How can a small protein grip a surface where oily and charged side chains sit side by side? Covering the oily ones shelters them from water, but covering a charge is costly unless it finds a partner. This site on ArdR, a protein from Gammaproteobacteria, poses that problem across helices, strands and loops.

Target sequence: MKTRQLFKAARKFRKDYCLQGGVVLIYNGQIYGWKDKVRSPCSEKPGAVAIDERGNRWIAAGGDPYNGAEKWEPISRGAEQHDQ

The binder is a nanobody, whose variable loops are CDR1, CDR2 and CDR3. Its residues are numbered sequentially, not by an antibody scheme.

Starting design: QVQLVESGGGSAQPGGSLRLSCAVSGSIFIILQMGWFRQAPGKQRELVARILPKNGTINYADSVKGRFTISRDNGWNTVYLQSNSLKPEDSAVYYCNVLLINPSEREARLYWGQGTQVTVSS

Modelled complex:
């Protein structure tokens, strides 16, 4: 799934539910929630993405799906992800 | 703990009616959306009806407008789908769905029921 499709889905979700601020939470290409800010990584599975209103993104990293992620890591701005 | 328990599914003849119910427990939560989705074999899950209490929006799928009515009780403990004038193409597993916000956590989450089968045949 392309990053632009995720941004469009997040904007539609915010418009449809009148949610402002915070971050939209996405896992496996599907929106599953919203938080007031990027926090509490252990509440999310590794690989979850948070997207704010300005298009900034974070990925939940470390840990495991059972215990949740260890941290939120910023995703590079203005660039699509490539293999590393 | 948020739990969704669906009921009211079953078999109906064409032109018949069923009333689906979804009991939502978790009395400290604020509801951003309550709704019903359905999935027929080989098809993607689709929206049937929803209520967004914050702004009063109600949406129906075009295929059910005028036949289905979504509603809820005064306490927002139960969401209903009154399904009238049923057709064979309404046969599907029906899922209730809520988007809840937990004020103490400052976050919102989507919750789904287990599904209830609706079968319309002659």
């Amino acid at each position: 799934m392309k990053t632009r499709q995720l941004f469009k889905a997040a904007r539609k979700f915010r418009k449809d539910y009148c949610l402002q601020g915070g971050v939209v939470l996405i896992y496996n290409g599907q929106i599953y929630g919203w938080k007031d800010k990027v926090r509490s990584p252990c509440s999310e599975k590794p690989g979850a993405v948070a997207i704010d209103e300005r298009g900034n993104r974070w990925i939940a990293a470390g840990g495991d799906p059972y215990n949740g992620a260890e941290k939120w890591e910023p995703i590079s701005r203005g660039a699509e992800q490539h293999d590393q | 703990q948020v739990q969704l328990v669906e009921s009211g599914g079953g078999s109906a003849q064409p032109g018949g009616s069923l009333r689906l119910s979804c009991a939502v427990s978790g009395s400290i939560f604020i509801i951003l959306q309550m709704g019903w989705f359905r999935q027929a074999p080989g098809k993607q899950r689709e929206l049937v009806a929803r209520i967004l209490p914050k702004n009063g929006t109600i949406n129906y799928a075009d295929s059910v407008k005028g036949r289905f009515t979504i509603s809820r009780d005064n306490g927002w403990n139960t969401v209903y789908l009154q399904s009238n004038s049923l057709k064979p193409e309404d046969s599907a597993v029906y899922y209730c769905n809520v988007l809840l916000i937990n004020p103490s956590e400052r976050e919102a989450r989507l919750y789904w029921g287990q599904g209830t089968q609706v079968t319309v045949s002659s």

Every structure and binding outcome here is predicted, and nothing has been measured. Each round tests one or two swaps in the binder against the working design, the best so far.

## Round 1: position 110

Q: What happens to binding when the binder carries Leu110 to Ile?

A: Binding probably improves, and the swap is kept. This CDR3 residue retains its backbone hydrogen bond to target Tyr32, and isoleucine also rests against that residue. Binder Leu32 gains contact with target Leu19. A snugger nonpolar fit may be the reason.

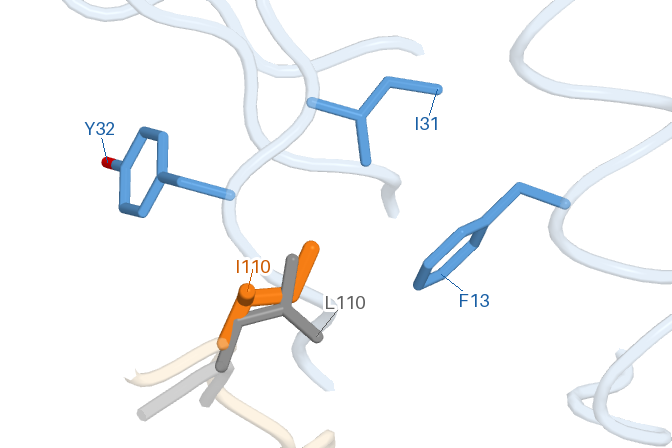
Leu110 to Ile beside target Phe13, Ile31 and Tyr32, with the old side chain gray, the new one orange and target residues blue. Each close-up shows one of several predicted models, with close polar atoms joined by dashes; some don't hold up in repeat predictions, and the text doesn't count them.

## Round 2: positions 33 and 52

Q: Do Gln33 to Ile and Leu52 to Ser reduce the binder's affinity?

A: Yes, predicted affinity decreases, so neither is kept. In CDR1, isoleucine still touches target Tyr17 but cannot make glutamine's hydrogen bond to it. In CDR2, the small serine loses leucine's contact with the same tyrosine. Either swap could be responsible.

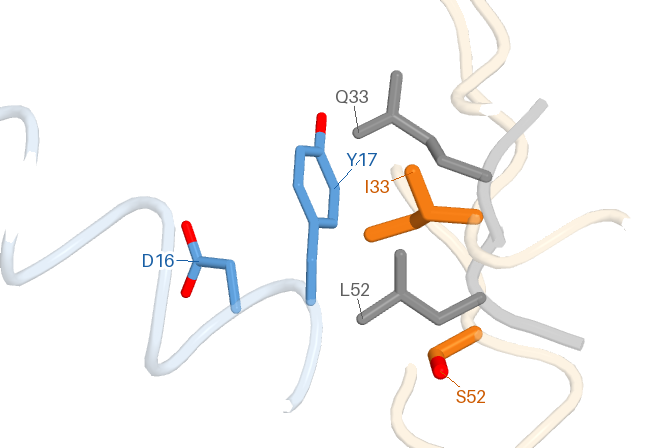
Gln33 to Ile and Leu52 to Ser near target Asp16 and Tyr17.

## Round 3: positions 32 and 33

Q: Do Leu32 to Met and Gln33 to Ile damage the interface?

A: Yes, binding is predicted to suffer, and both are dropped. Leu32, in CDR1, lies against target Tyr17 and Leu19, whereas methionine settles on neither. Ile33 again lacks the hydrogen bond, and binder Leu52 leaves Tyr17. Ile33 is common to both setbacks but is never tested alone.

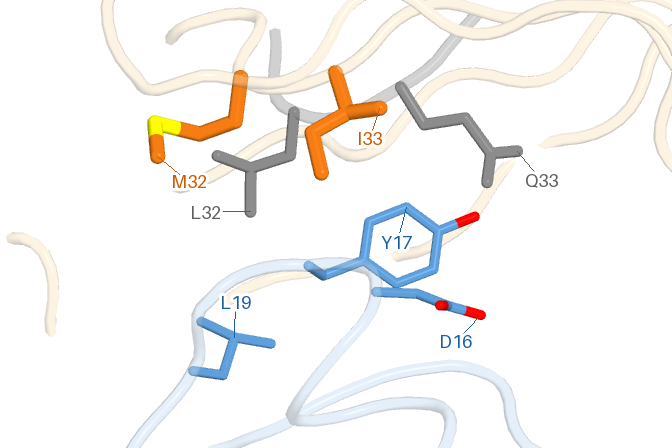
Leu32 to Met and Gln33 to Ile near target Asp16, Tyr17 and Leu19.

## Round 4: position 99

Q: Does Leu99 to Gly make this a weaker binder?

A: No, predicted binding is about unchanged, and the working design stays. This CDR3 leucine touches target Phe13 and Tyr17, while glycine only grazes Tyr17. New contacts, from binder Ile101 to target Trp34 and binder Ile110 to target Ile31, may compensate.

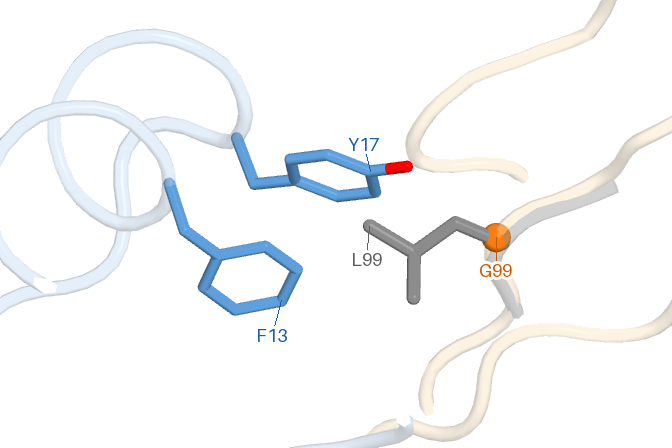
Leu99 to Gly beside target Phe13 and Tyr17.

## Round 5: positions 52 and 108

Q: What do Leu52 to Gly and Ala108 to Val do to affinity?

A: They lower it in the prediction and are discarded. Glycine has no side chain to offer target Tyr17. In CDR3, valine keeps alanine's contact and backbone hydrogen bond with target Trp34. Binder Leu32 and Leu99 lose target Leu19 and Phe13, respectively, so the cost may be a generally looser fit.

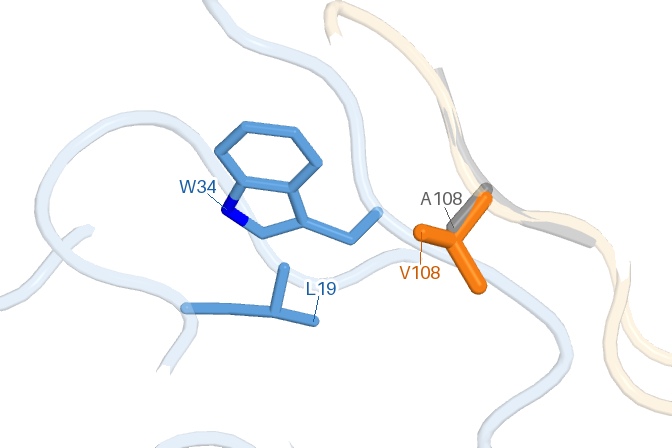
Ala108 to Val beside target Leu19 and Trp34.

## Round 6: positions 33 and 54

Q: What happens to binding with Gln33 to Met and Lys54 to Arg?

A: Binding probably improves, and both join the working design. Methionine stays against target Tyr17 without glutamine's hydrogen bond, so that bond appears dispensable. Its flexible, unbranched chain may suit the ring. In CDR2, arginine only brushes target Cys18, as lysine does. The contacts do not reveal which swap helps.

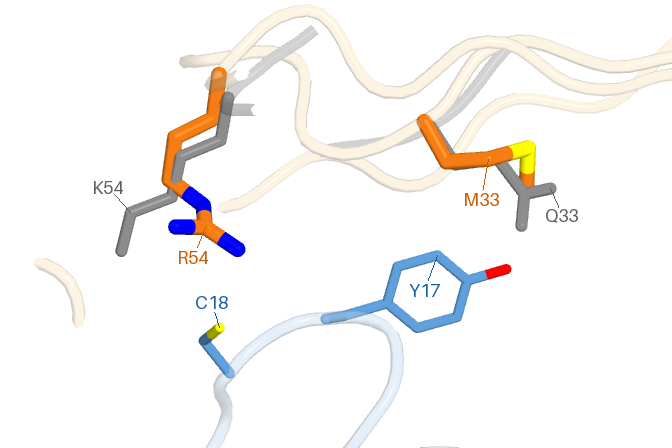
Gln33 to Met and Lys54 to Arg near target Tyr17 and Cys18.

## Round 7: positions 52 and 109

Q: Do Leu52 to Tyr and Arg109 to Phe reduce affinity?

A: Yes, predicted affinity falls sharply, and neither is kept. Arg109, in CDR3, forms a salt bridge with target Glu44. Phenylalanine meets target Tyr32 but offers the acid no partner. Tyr52 lies against target Asp16 and Tyr17, while binder Arg50 loses its hydrogen bond to Tyr17. Either polar loss could matter.

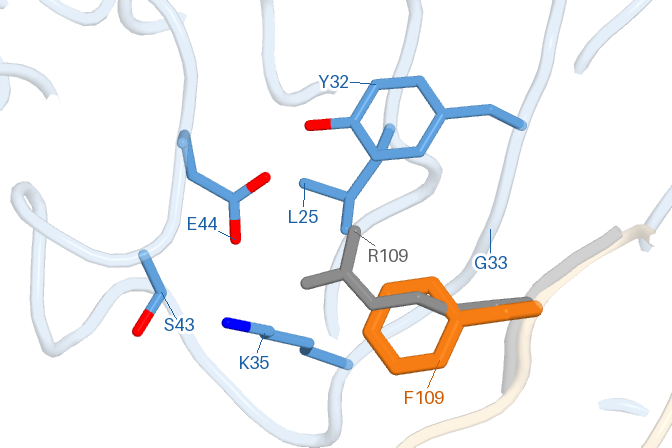
Arg109 to Phe among target Leu25, Tyr32, Lys35 and Glu44.

## Round 8: position 50

Q: Does Arg50 to Trp damage the interface?

A: Yes, predicted binding suffers badly, and arginine stays. This CDR2 residue, though near the positive target Lys12, forms a salt bridge with target Asp16 and a hydrogen bond to Tyr17. Tryptophan merely leans on Asp16. Binder Asn97 now bonds to Tyr17, but Leu52 and Leu99 lose contacts, suggesting that a bulky, neutral ring fits poorly here.

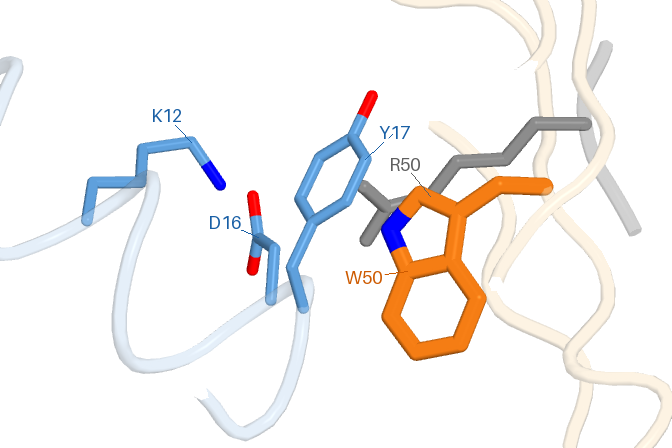
Arg50 to Trp beside target Lys12, Asp16 and Tyr17.

## Round 9: position 54

Q: Does Arg54 to Met make this a weaker binder?

A: Yes, much weaker in the prediction, so it is dropped. Methionine actually makes fuller contact with target Cys18, and a hydrogen bond involving target Arg39 passes from the backbone of binder Arg106 to that of Glu105. These changes do not explain so large a loss. The missing positive charge may matter.

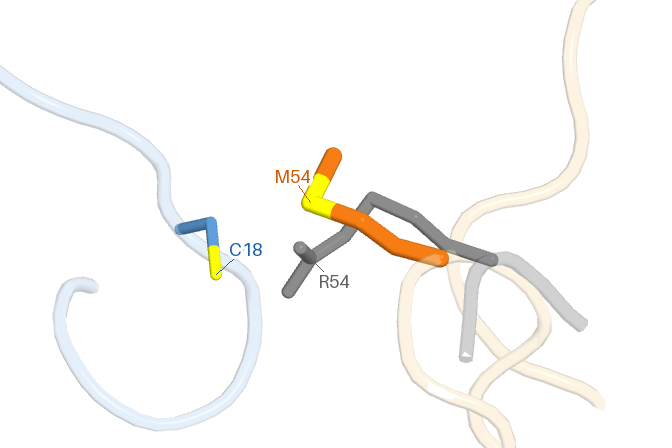
Arg54 to Met beside target Cys18.

## Round 10: positions 107 and 109

Q: What do Glu107 to Thr and Arg109 to Gln do to affinity?

A: They lower predicted affinity greatly and are discarded. In CDR3, threonine keeps the contact with target Lys35 and removes a negative charge near target Glu44. Glutamine, however, only skims target Tyr32 and Gly33. Losing arginine's salt bridge to Glu44 plausibly outweighs any relief from repulsion.

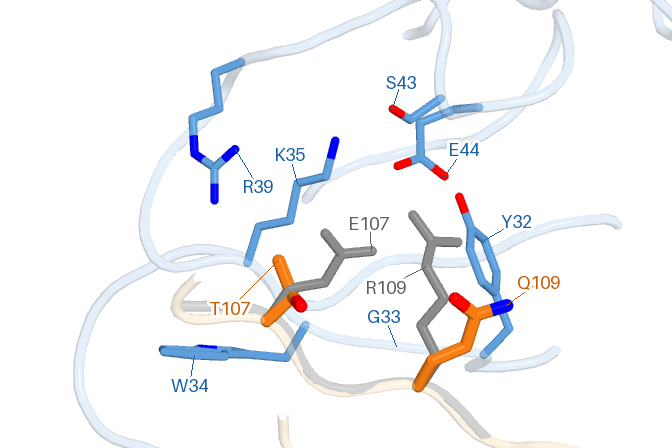
Glu107 to Thr and Arg109 to Gln near target Tyr32, Lys35 and Glu44.

## Round 11: positions 107 and 109

Q: What happens to binding with Glu107 to Asn and Arg109 to His?

A: Binding probably deteriorates steeply, so the working design stands. Asparagine still touches target Lys35, and histidine rests on target Tyr32 without bonding to Glu44. The abandoned acid is again a suspect, although both rounds also remove binder Glu107.

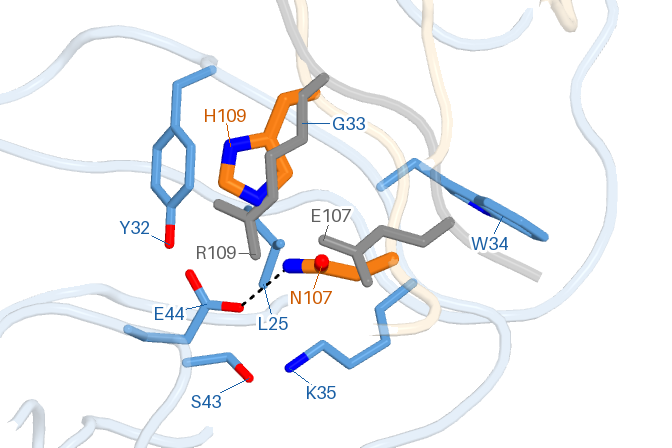
Glu107 to Asn and Arg109 to His near target Tyr32, Lys35 and Glu44.

## Round 12: positions 109 and 110

Q: Do Arg109 to Tyr and Ile110 to Phe reduce affinity?

A: No, predicted affinity increases, and both are carried forward. Tyrosine lies against target Leu25 and Tyr32, replaces the salt bridge to Glu44 with a hydrogen bond, and removes a positive charge near Lys35. Phe110 keeps isoleucine's backbone bond and contacts with target Phe13 and Tyr32, adding Tyr17 and Ile31. The pair seems to cover more oily surface while still satisfying the acid, though neither swap is tested alone.

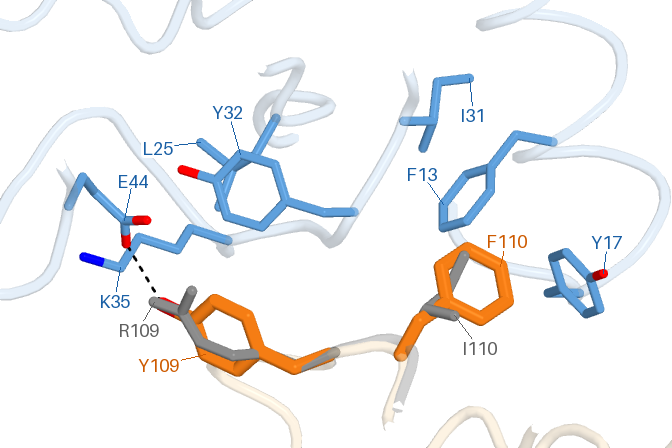
Arg109 to Tyr and Ile110 to Phe among target Phe13, Tyr17, Leu25, Ile31, Tyr32 and Glu44.

## Round 13: positions 106 and 108

Q: Do Arg106 to Asp and Ala108 to Phe damage the interface?

A: Yes, predicted binding suffers heavily, and both are dropped. In CDR3, aspartate keeps the backbone bond to target Asp36 but turns a salt bridge with it into repulsion, and loses target Arg39. Phe108 reaches target Leu19 and Trp34, while binder Leu32 and Ile101 lose those contacts. Charge reversal and crowding are both plausible causes.

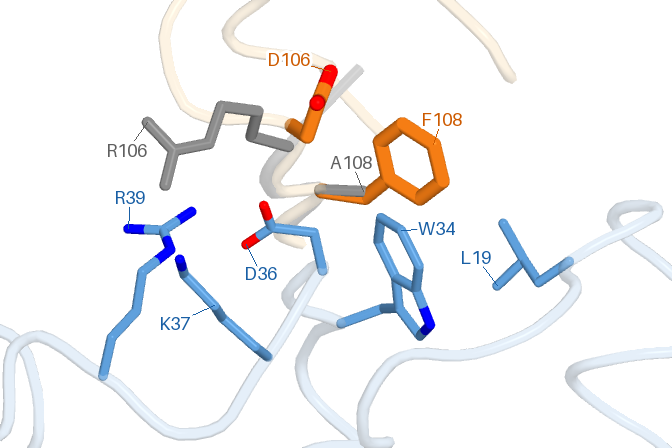
Arg106 to Asp and Ala108 to Phe near target Leu19, Trp34, Asp36 and Arg39.

## Round 14: positions 29 and 101

Q: Do Phe29 to Asp and Ile101 to Phe make this a weaker binder?

A: No, predicted binding is much the same, and neither is adopted. Position 29, in CDR1, has no lasting hold on the target either way. In CDR3, Phe101 retains isoleucine's contact with target Trp34 and adds Leu19, yet the extra contact brings no net gain.

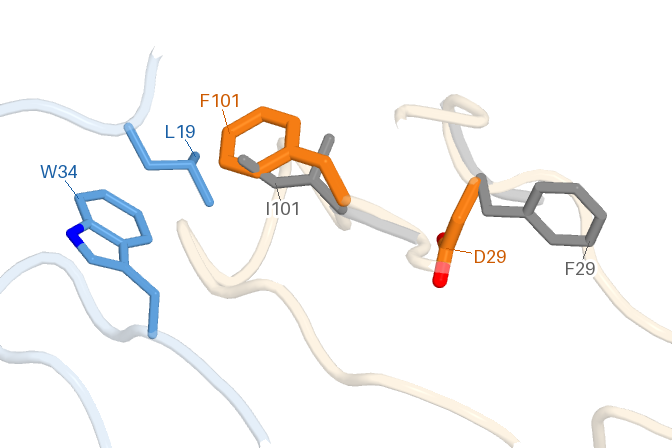
Phe29 to Asp and Ile101 to Phe, with target Leu19 and Trp34.

## Round 15: positions 32 and 109

Q: What do Leu32 to His and Tyr109 to Asp do to affinity?

A: They lower predicted affinity drastically and are discarded. Histidine trades contact with target Leu19 for hydrogen bonding to the backbone of target Tyr17 and Cys18. Aspartate loses tyrosine's hold on target Leu25, Tyr32 and Glu44, perhaps because a short acid suits neither oily surface nor another acid. The binder shifts position, and its Arg50 loses target Asp16 and Tyr17.

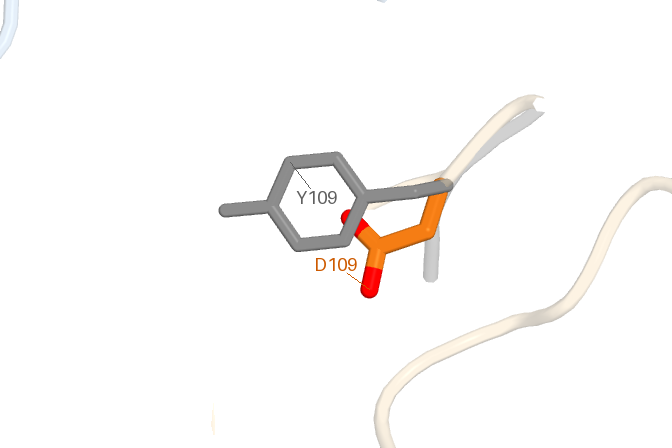
Tyr109 to Asp, with the old binder laid onto the new pose and no target residue close enough to draw.

## Round 16: positions 55 and 110

Q: What happens to binding with Asn55 to Asp and Phe110 to Tyr?

A: Binding probably stays level, and the working design is retained. In CDR2, aspartate gives up only a glancing contact with target Asp16. Tyr110 loses target Tyr17 but keeps Phe13, Ile31, Tyr32 and the backbone bond, so either ring appears to fit.

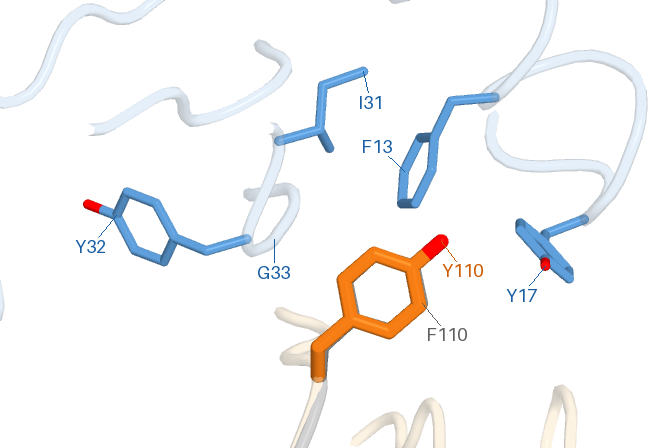
Phe110 to Tyr among target Phe13, Tyr17, Ile31 and Tyr32.

## Round 17: positions 32 and 50

Q: Do Leu32 to Val and Arg50 to Lys reduce affinity?

A: No, predicted affinity seems steady, and neither is adopted. Valine touches target Tyr17 instead of Leu19. Lysine keeps the hydrogen bond to Tyr17 without the salt bridge to target Asp16. Set beside Trp50, this suggests that a slender, positive hydrogen-bond donor matters more than the bridge itself.

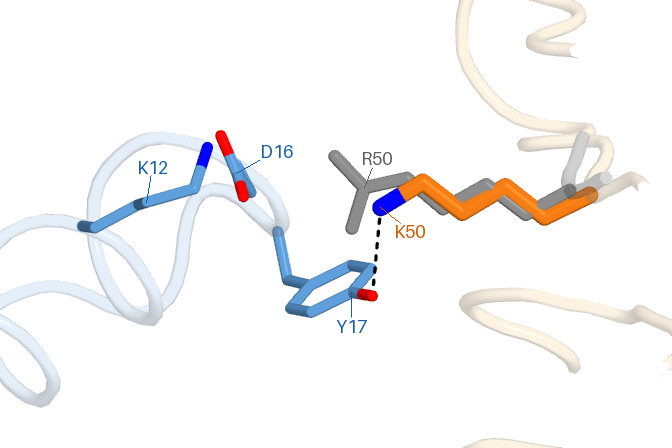
Arg50 to Lys beside target Lys12, Asp16 and Tyr17.

## What the target wants

The best design comes from round 12 and carries Gln33 to Met, Lys54 to Arg, Arg109 to Tyr and Leu110 to Phe. It is predicted to bind far better than the starting design, with a confidently modelled interface.

Final design: QVQLVESGGGSAQPGGSLRLSCAVSGSIFIILMMGWFRQAPGKQRELVARILPRNGTINYADSVKGRFTISRDNGWNTVYLQSNSLKPEDSAVYYCNVLLINPSEREAYFYWGQGTQVTVSS

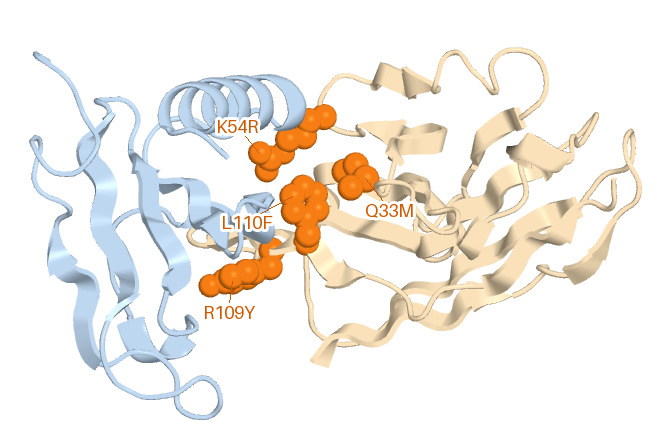
The final complex, with the target pale blue, the binder pale orange and side chains that differ from the start as orange spheres.

The predictions favor a CDR3 whose backbone bonds at 106, 108 and 110 to target Asp36, Trp34 and Tyr32. They favor an aromatic ring at binder 110 against target Phe13 and Ile31, and a side chain at 109 that bonds to target Glu44, with tyrosine also covering Leu25 and Tyr32. Arg106, paired with target Asp36, and a small Ala108 are worth retaining, though the evidence comes from paired swaps.

Around target Tyr17 and Leu19, they favor nonpolar side chains: binder Met33, Leu52, and leucine or valine at 32. Arginine or lysine suits 50, and arginine suits 54 for reasons the contacts leave open. Binder positions 29, 55, 99 and 101 appear more forgiving.

The clearest swaps to avoid are Trp50 and Met54, each very costly on its own in the predictions. Paired swaps also warn against acids at 106 or 109 and against leaving target Glu44 without a partner.